The antibody Fv studied here covered a surface of an AlpA family transcriptional regulator from Burkholderiales on which basic side chains flanked exposed hydrophobic and aromatic ones.

Target sequence: MDAQTQAPALHLAHTAKPVTPRDRLIRLPQVVAVVNFQKSTIYGWIKEGKFPRPIQIGRMSAWPESAVHQWVQDRIQEAQQ

Starting design: VH: QVQLVQSGAEVKKPGSSVKVSCKASGGTFSNYRWSWVRQAPGQGLEWMGWIIPILGMINYAQKFQGRVIITADESSNTAYMELNSLKSEDTAVYYCAKDDLPIGQIGPGSDYEDREIWGQGTMVTVSS VL: DIVLTQTPLSLPVSLGDQASISCRSSQSLLDEFGDNLLHWYLQKPGQSPKLLIYKASNRASGVPDRFSGSGSGTDFTLKISRVEAEDLGVYFCSQMVDPSSRTFGAGTKLELK

In silico complex, binder last:
Amino acid sequence: MDAQTQAPALHLAHTAKPVTPRDRLIRLPQVVAVVNFQKSTIYGWIKEGKFPRPIQIGRMSAWPESAVHQWVQDRIQEAQQ
Amino acid sequence: QVQLVQSGAEVKKPGSSVKVSCKASGGTFSNYRWSWVRQAPGQGLEWMGWIIPILGMINYAQKFQGRVIITADESSNTAYMELNSLKSEDTAVYYCAKDDLPIGQIGPGSDYEDREIWGQGTMVTVSS
Amino acid sequence: DIVLTQTPLSLPVSLGDQASISCRSSQSLLDEFGDNLLHWYLQKPGQSPKLLIYKASNRASGVPDRFSGSGSGTDFTLKISRVEAEDLGVYFCSQMVDPSSRTFGAGTKLELK
């Protein structure tokens, strides 16, 4: 089951697809829940190039879930050095 | 360095279809937005749609909805654009382009460089 | 759709002149990070467009520093401090604020007098 969340101007992937989705989009509340930092910290990191930049869907921002989890793993590995 | 190589020029009759390919090499494929843009002779640029392969997301410009099919083959790093029910007004150069930085990529300050790279273009001529 | 209006449509110059091209947007191009999602391209005859300036003011890799971009929100300007022969061609602005409805300006032809 594809876990894609539709933006208002998009239709869920019921179009014919040669591509199988291997990721999904999550919104800021889910990002905050994953990384456990507030919006202002996350947005400050994006400006500094230290956190994944979101994809714009219309005027809404969303993140590939895998990119957010990879960021967490990278930070854990850096702390263990 | 990513390089985009498109399929060769085509001459088509009205009512037929064309499928243009765009092969990406020298980089990753699935985690970018791949756009299709056309340019009729002596005219400006017209966006047709895009695909983001890793997300399975496709979007079409309203003008082309119902006539354009954009697909990707991740195994060959190739994006495709098919335009159906061709008319003489569809005579144009068709470009593929790699949009923006990789989706979800993090890096040093150079990652803010918005390096859009375009293919060489594919001339499609529709004539009787 | 976001409409981008370029002025002038034709800009005759002599080599060494300063050139200035305007792009006006029907809607703000600022995103929530404070970036203006307005890009400038040069298309030389027989070539595909090449990115010159991204996010209103940042030069793409390999672009000479005689090119500069400025502006915010709805009004943007591309300047060439001293035009060289290799700068001749058609300049386009484009917006990416709405990636499901990307649009381009009509173009400004930079040509010799």
């Amino acid at each position: 089951m594809d876990a894609q969340t539709q933006a208002p101007a998009l239709h869920l992937a019921h179009t014919a697809k040669p591509v199988t989705p291997r990721d999904r989009l999550i919104r800021l509340p889910q990002v905050v829940a994953v990384v456990n930092f507030q919006k202002s910290t996350i947005y400050g990191w994006i400006k500094e190039g230290k956190f994944p930049r979101p994809i714009q869907i219309g005027r809404m921002s969303a993140w590939p879930e895998s990119a957010v989890h990879q960021w967490v793993q990278d930070r854990i590995q850096e702390a263990q050095q | 360095q990513v390089q985009l190589v498109q399929s060769g020029a085509e001459v088509k009759k009205p009512g037929s279809s064309v499928k243009v390919s765009c092969k990406a090499s020298g980089g990753t494929f699935s985690n970018y937005r791949w756009s299709w843009v056309r340019q009729a002779p002596g005219q400006g640029l017209e966006w047709m749609g895009w695909i983001i392969p890793i997300l399975g997301m496709i979007n079409y410009a309203q003008k082309f909805q119902g006539r354009v099919i954009i697909t990707a083959d991740e195994s060959s790093n190739t994006a495709y654009m098919e335009l159906n029910s061709l008319k003489s007004e569809d005579t144009a150069v068709y470009y593929c382009a790699k949009d923006d930085l990789p989706i979800g990529q993090i890096g040093p300050g150079s990652d803010y460089e918005d390096r859009e790279i375009w293919g060489q273009g594919t001339m499609v001529t529709v004539s009787s | 759709d976001i409409v981008l209006t370029q002025t002038p449509l034709s800009l005759p110059v002599s080599l060494g002149d300063q050139a200035s091209i305007s792009c006006r947007s029907s809607q703000s191009l600022l995103d929530e990070f404070g970036d203006n999602l307005l890009h400038w391209y040069l298309q030389k005859p027989g070539q595909s467009p090449k990115l010159l300036i991204y996010k209103a003011s940042n030069r793409a890799s390999g672009v000479p520093d005689r090119f500069s971009g400025s502006g915010s929100g709805t009004d943007f300007t591309l300047k060439i401090s001293r035009v060289e022969a290799e700068d001749l061609g058609v300049y386009f602005c484009s917006q990416m604020v709405d990636p499901s409805s990307r649009t381009f300006g009509a173009g400004t032809k930079l040509e010799l007098k």

Initially, the heavy chain lay against target R22 to L25 and a patch including F51, P52, I55 and P64, while the light chain met target Y43, R53, Q56 and R59. Numbering is sequential along each chain, and antibody residues are labelled heavy or light. All structures and binding outcomes below were computed, and none was measured in an assay. Each variant was built on the running best, and its mutations were carried forward only if it improved on that design.

## Variant 1: CDR-H3

The first variant combined heavy I103L, G109P and S110E. Heavy I103 had rested on target I55 and P64, while the other two positions had no steady contact. The variant's predicted grip was tighter than before, making it the running best. Heavy L103 kept both partners, P109 grazed target K47 and R53, and E110 remained free. Heavy Q105 gained a backbone hydrogen bond with target R53, perhaps because proline stiffened the loop, although no mutation was tested alone.

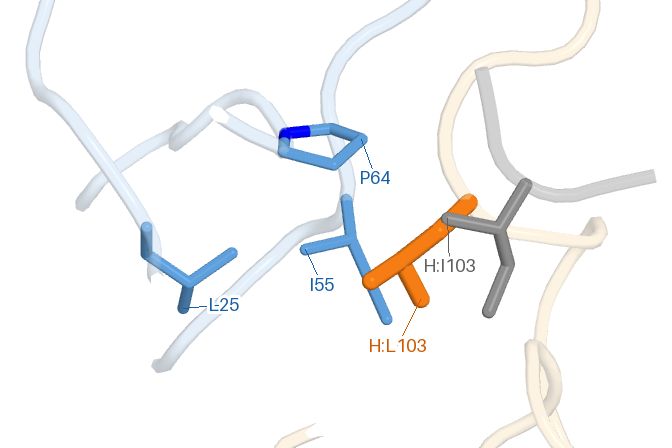
Heavy I103L beside target L25, I55 and P64, with the old side chain gray, the new one orange and target residues blue. In every panel, a dashed line is a polar contact in that particular model; only those that persist from model to model count as bonds in the text.

## Variant 2: CDR-H2, L1 and L3

Heavy I54R altered a residue bonded through its backbone to target R22 and D23. Light F33Y and P99G changed residues lying against target Y43 and S61, and I57 and G58, respectively. Were these adopted, the target was expected to be held far more weakly. No reliable pose emerged. Arginine beside target R22 may have been repelled, and glycine removed the proline's packing surface.

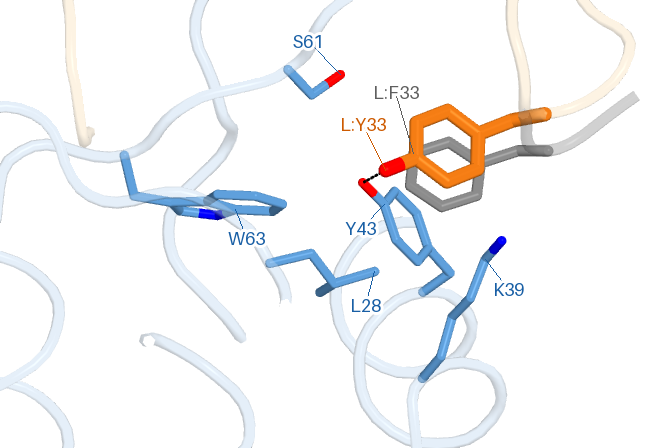
Light F33Y with target L28, K39, Y43, S61 and W63.

## Variant 3: CDR-H2 and H3

Heavy I54V shortened the side chain against target R22, I58V changed a residue without steady contacts, and G107S replaced a glycine whose backbone bonded to target R53. Judged against the running best, the predicted hold was looser. The pose shifted, leaving heavy V54 and S107 only brushing target R22 and G49, respectively. The lost backbone bonds probably contributed.

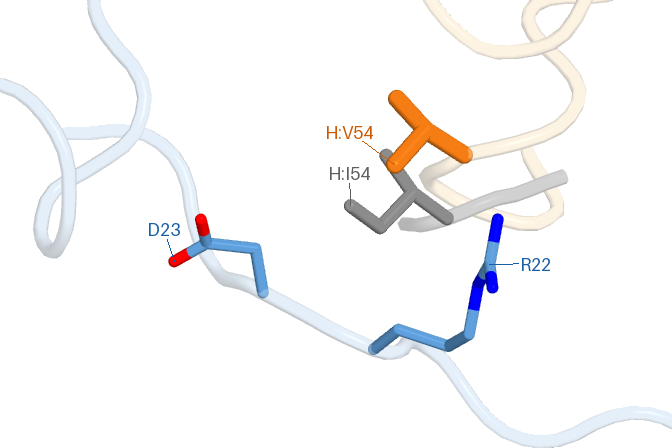
Heavy I54V with target R22 and D23.

## Variant 4: CDR-H3 and L3

Heavy G107D and Y112F changed two contacts with target R53, and light M96I a marginal one with G58. All told, the variant was predicted to bind more weakly. Neither heavy position retained target R53, and heavy L103 lost target P64. Despite its complementary charge, aspartate formed no salt bridge, suggesting that glycine's small size or flexibility mattered more.

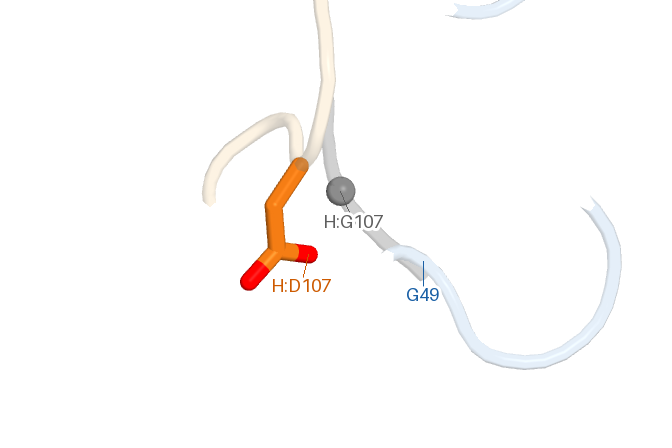
Heavy G107D with target G49.

## Variant 5: CDR-H2 and L1

Heavy L55V, heavy G56R and light L37E replaced residues that had covered target D23 to L25, skimmed V19 and P21, and leaned on Q56, respectively. Relative to the running best, they seemed to strongly disfavor the modelled complex. The antibody could not be placed with confidence. Shrinking one leucine and exchanging another for a charge plausibly cost nonpolar packing.

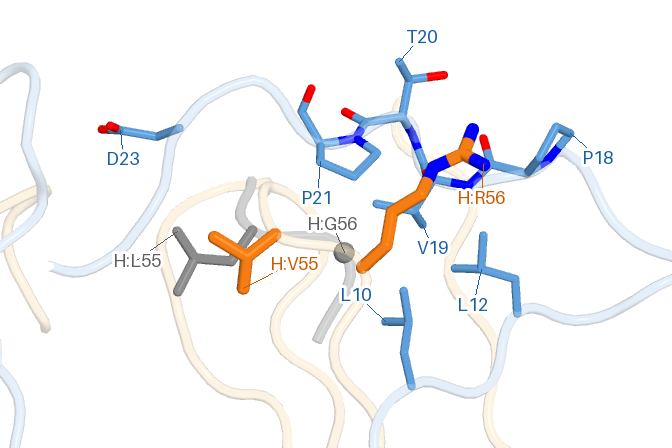
Heavy L55V and G56R, laid onto the earlier pose, near target L10, L12, P18 to P21 and D23.

## Variant 6: CDR-H3 and L1

Heavy P109Y and Y112D changed residues beside target R53, while light D31Y replaced an aspartate lying against target R59. The computed grip was far looser than before. The binding geometry was unresolved, but two aromatic rings had been introduced where compact residues sat, and an acid had been removed from beside an arginine.

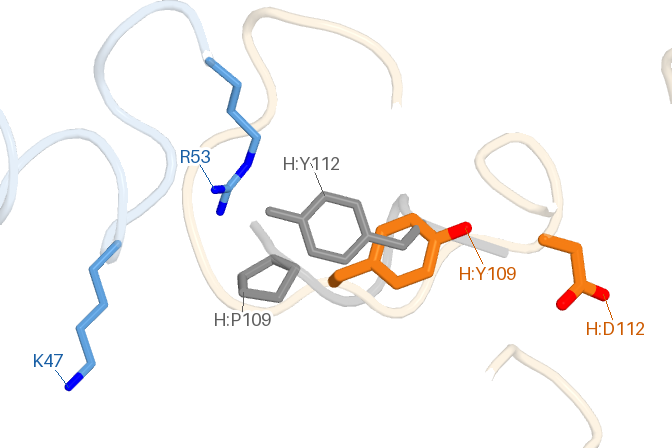
Heavy P109Y and Y112D, laid onto the earlier pose, with target K47 and R53.

## Variant 7: the heavy-chain loops

Heavy S30T, P53I and G107D altered a hydrogen bond to target R22, packing against V19 and the backbone bond to R53, respectively. With these adopted, the target would be held more weakly, according to the prediction. No dependable pose was obtained. Replacing both a proline and a glycine may have disturbed the loop shapes.

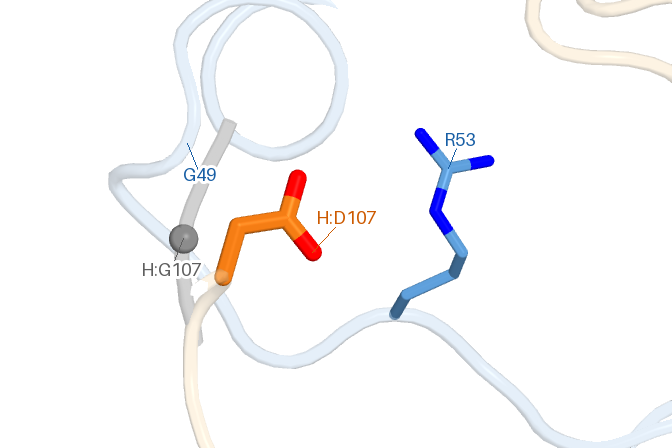
Heavy G107D with target G49 and R53.

## Variant 8: CDR-H3 and L1

Heavy L103I restored the original residue against target I55 and P64. Heavy P108Q replaced a proline grazing target G49 and R53, and light D31T the acid beside target R59. Against the running best, the modelled hold was looser. With the placement uncertain, a more flexible CDR-H3 and the lost charge were only possible explanations.

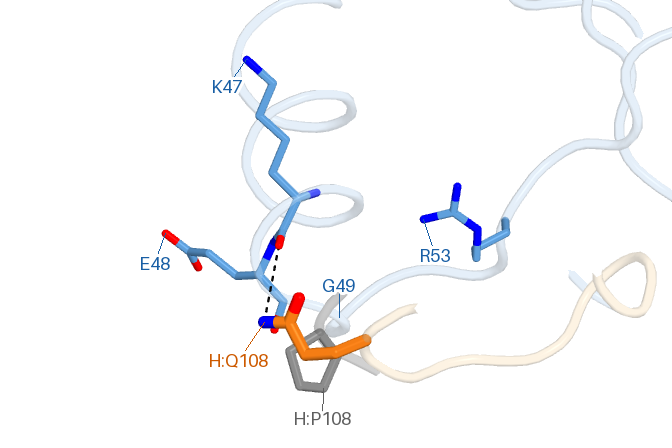
Heavy P108Q with target K47, E48, G49 and R53.

## Variant 9: CDR-H2, H3 and L1

Heavy L55I, heavy G107D and light F33Y changed contacts with target D23 to L25, with R53, and with Y43 and S61, respectively. Overall, predicted binding was far weaker. No credible pose was found. Two of these mutations had appeared in earlier weaker variants, so isoleucine's different branching could not be singled out.

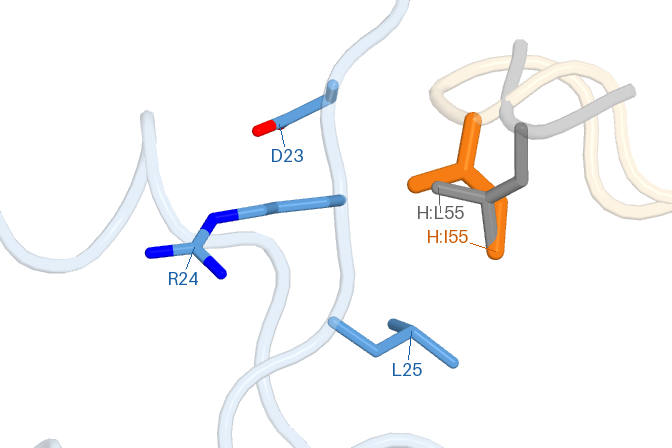
Heavy L55I with target D23, R24 and L25.

## Variant 10: CDR-H2, H3 and L1

Heavy G56D and L101V changed residues only lightly touching target V19 and P21, and R53, respectively. Light E32D shortened a glutamate that had formed a salt bridge with target R27, a backbone bond with R59 and packing with M60. The mutations seemed to disfavor the predicted complex. The pose moved, both heavy positions lost contact, and light D32 kept only the backbone bond. Aspartate apparently had the charge but lacked the reach.

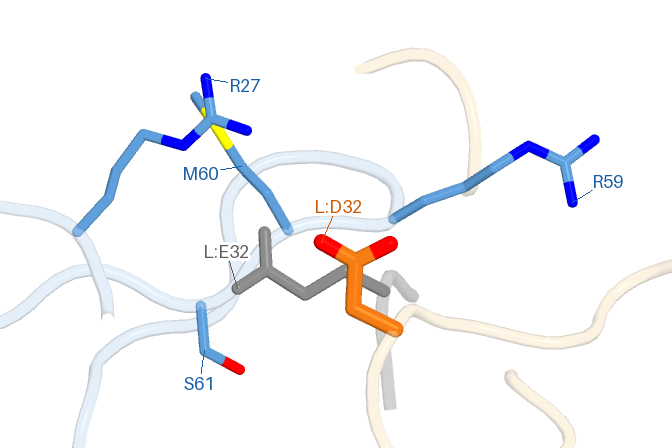
Light E32D with target R27, R59, M60 and S61.

## Variant 11: CDR-H3 and L3

Heavy I106P replaced the isoleucine seated on target K50, F51 and P52. Light M96R and R102W changed a residue grazing target G58 and one without steady contact. The expected grip was much looser than before. No trustworthy pose resulted. Proline probably covered the patch poorly and constrained the backbone between heavy Q105 and G107, both previously bonded to target R53.

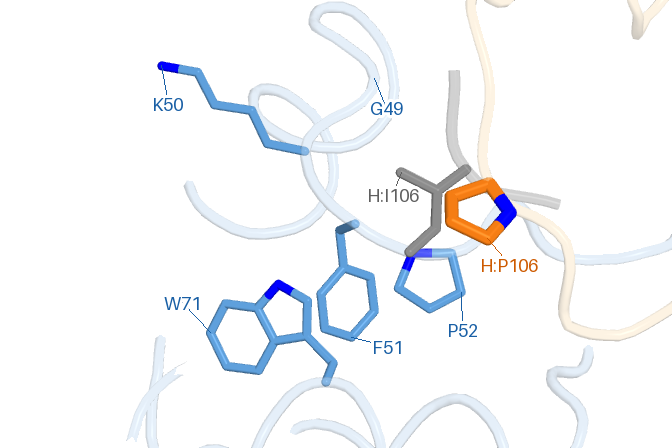
Heavy I106P with target G49, K50, F51, P52 and W71.

## Variant 12: CDR-H2, L1 and L2

Heavy I58H changed a residue without steady contact, while light L37S and K55N changed residues that packed against and brushed target Q56, respectively. If these were adopted, the computed hold would be far weaker. The pose was indeterminate. As in variant 5, a polar residue had replaced light L37, suggesting that its nonpolar bulk was useful.

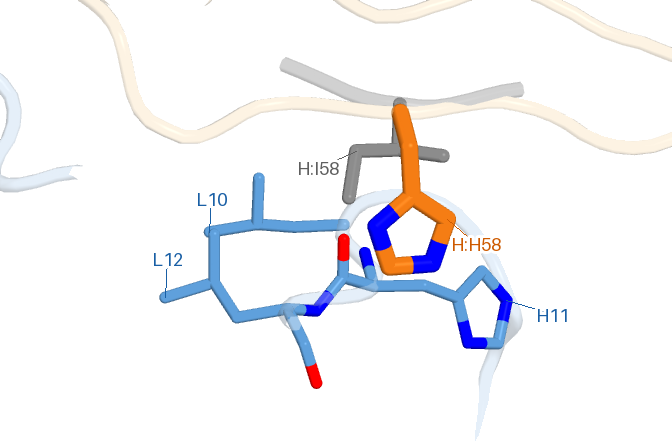
Heavy I58H, laid onto the earlier pose, with target L10, H11 and L12.

## Variant 13: CDR-H3, L1 and L3

Heavy Y112F removed a hydroxyl beside target R53, and light F33N the ring against target Y43 and S61. Light V97N replaced a valine that packed against target R59 and shared a backbone bond with it. Compared with the running best, the predicted hold was far looser. No pose was well supported, and the asparagines were presumably poor substitutes for hydrophobic packing.

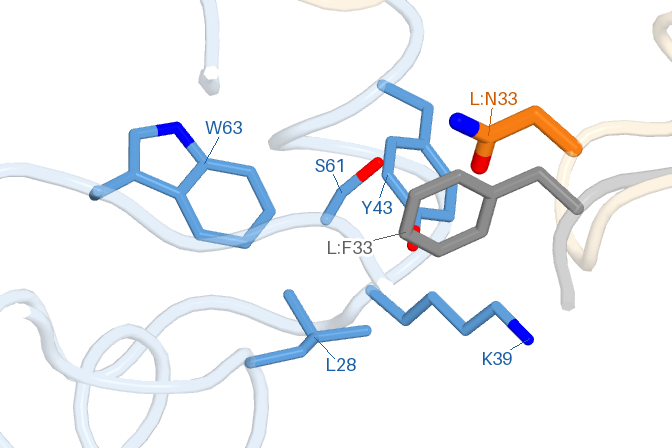
Light F33N, laid onto the earlier pose, with target L28, K39, Y43, S61 and W63.

## Variant 14: CDR-H3 and L3

Heavy L101V and Y112F changed residues that grazed and packed against target R53, respectively, and light M96K one that grazed target G58. All told, the variant was predicted to bind more strongly and became the running best. None of the new residues made steady contact, so the contacts did not explain the gain. Both heavy mutations had occurred in weaker variants, a reminder that a combination's outcome need not apply to each member.

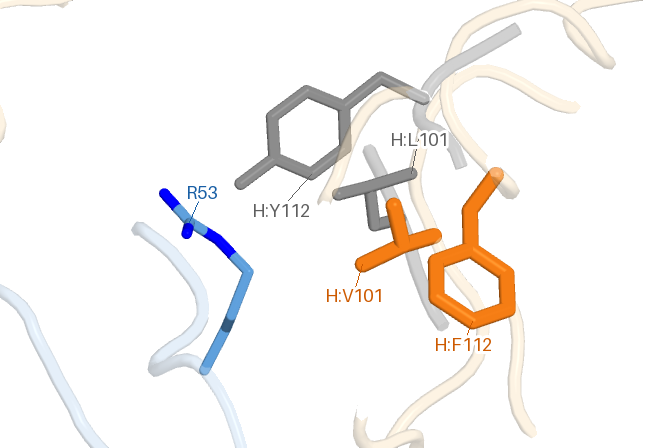
Heavy Y112F and L101V with target R53.

## Variant 15: CDR-H2 and H3

Heavy I54V, I58Y and G104S replaced residues resting on target R22, resting on A13, and skimming P64 and A67, respectively. They seemed to strongly disfavor complex formation in the prediction. Heavy Y58 engaged target H11 to A13, and heavy S104 bonded to the target R53 backbone and touched P64. However, the pose shifted, heavy V54 lost contact, and heavy R33 lost its bond to the target Q56 backbone. The new contacts apparently did not compensate.

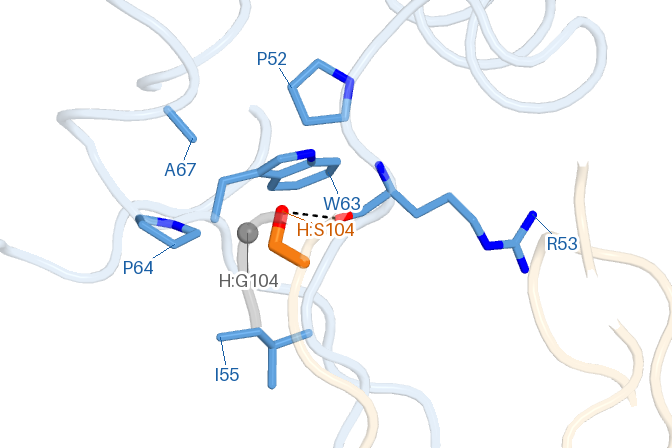
Heavy G104S with target P52, R53, I55, W63, P64 and A67.

## Variant 16: CDR-H2 and L1

Heavy I52L changed a slight contact with target I55 and I57, and I54V the packing against R22. Light E32K replaced a glutamate now hydrogen-bonded to target Y43 and S61. The modelled grip was far looser than before. No convincing pose was produced. Lysine cannot accept hydrogen bonds through its side chain and was probably ill suited to this basic surface.

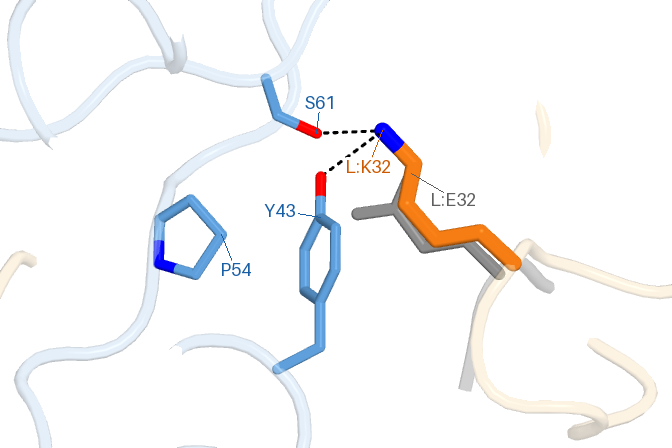
Light E32K with target Y43, P54 and S61.

## Variant 17: CDR-H3, L1 and L3

Heavy D99R, light S28N and light R102W all changed residues without steady contacts. With these adopted, the target was expected to be held more tightly, and the variant became the running best. Light N28 bonded to target R59 through backbone and side chain, while the other two remained out of contact. The pose shifted: heavy L55 and V101 gained target I55, and heavy P102 gained R53, while heavy L55 lost target D23 and R24, and heavy M57 lost L25. The asparagine offered a plausible explanation, although its companions may have acted indirectly.

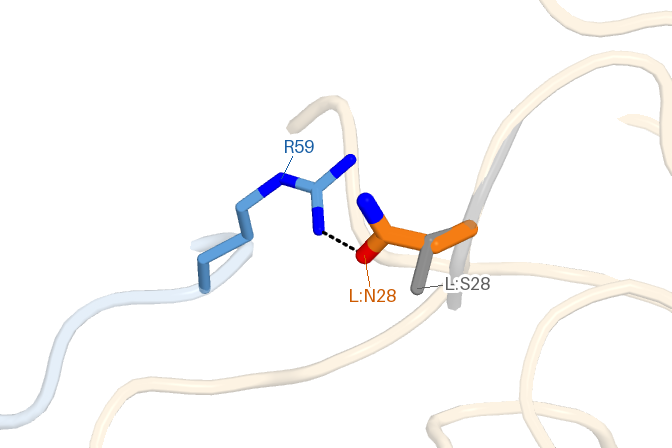
Light S28N with target R59, with the old binder laid onto the new pose.

## Variant 18: CDR-L1 and L3

Light N28Q and V97R changed two partners of target R59. Light F33Q replaced a ring now surrounded by target L28, K39, Y43, I46 and W63. Judged against the running best, the predicted hold was far looser. The pose could not be established. Losing the ring and setting an arginine beside target R59 were both plausible causes.

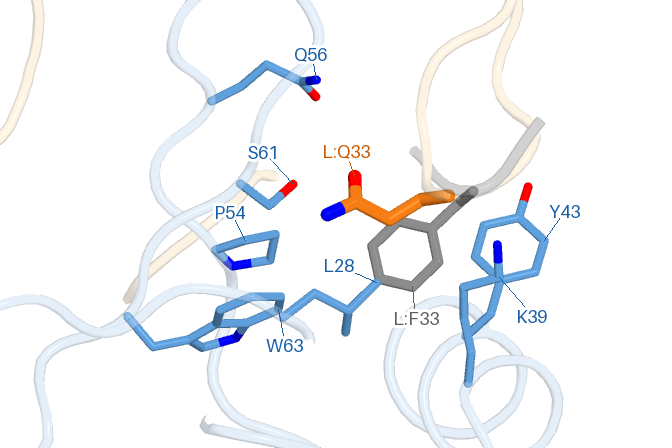
Light F33Q, laid onto the earlier pose, with target L28, K39, Y43, P54, Q56, S61 and W63.

## What the predictions favored

Variant 17 was the best overall, carrying heavy D99R, L101V, I103L, G109P, S110E and Y112F with light S28N, M96K and R102W. It was predicted to bind far better than the starting design, although its interface was modelled with only moderate confidence.

Final design: VH: QVQLVQSGAEVKKPGSSVKVSCKASGGTFSNYRWSWVRQAPGQGLEWMGWIIPILGMINYAQKFQGRVIITADESSNTAYMELNSLKSEDTAVYYCAKRDVPLGQIGPPEDFEDREIWGQGTMVTVSS VL: DIVLTQTPLSLPVSLGDQASISCRSSQNLLDEFGDNLLHWYLQKPGQSPKLLIYKASNRASGVPDRFSGSGSGTDFTLKISRVEAEDLGVYFCSQKVDPSSWTFGAGTKLELK

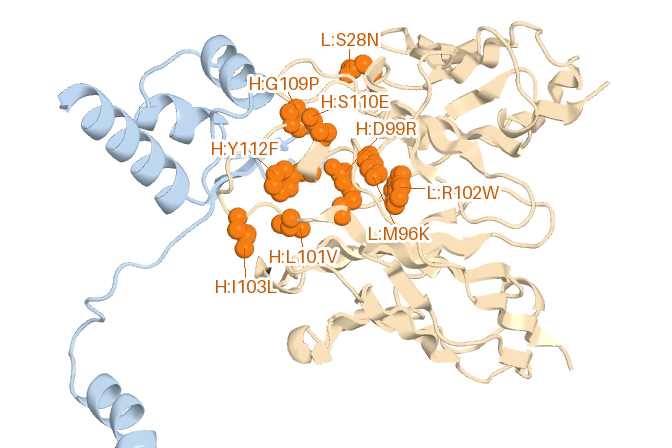
The final complex, with the target pale blue, the binder pale orange and side chains differing from the start as orange spheres.

The predictions favored a binder that enclosed two target arginines. Target R53 received backbone bonds from heavy Q105 and G107, packing from heavy P102, P109 and F112, and a salt bridge from heavy E113. Target R59 was held by the amide of light N28, the backbones of light L30, E32 and V97, and packing from light D31 and V97.

Around these, the modelled interface called for phenylalanine at light 33 against target Y43 and W63, and aliphatic side chains at heavy 106 on F51 and P52, heavy 55 and 101 on I55, and light 37 on Q56. Acids suited light 31, 32 and 35, with glutamate's length apparently useful at 32.

Because mutations always came in groups, the cautions remained inferences. The predictions argued against adding a side chain at heavy G107, replacing heavy I54 or I106, making light F33, L37 or V97 more polar, and placing positive charge directly beside the target's arginines.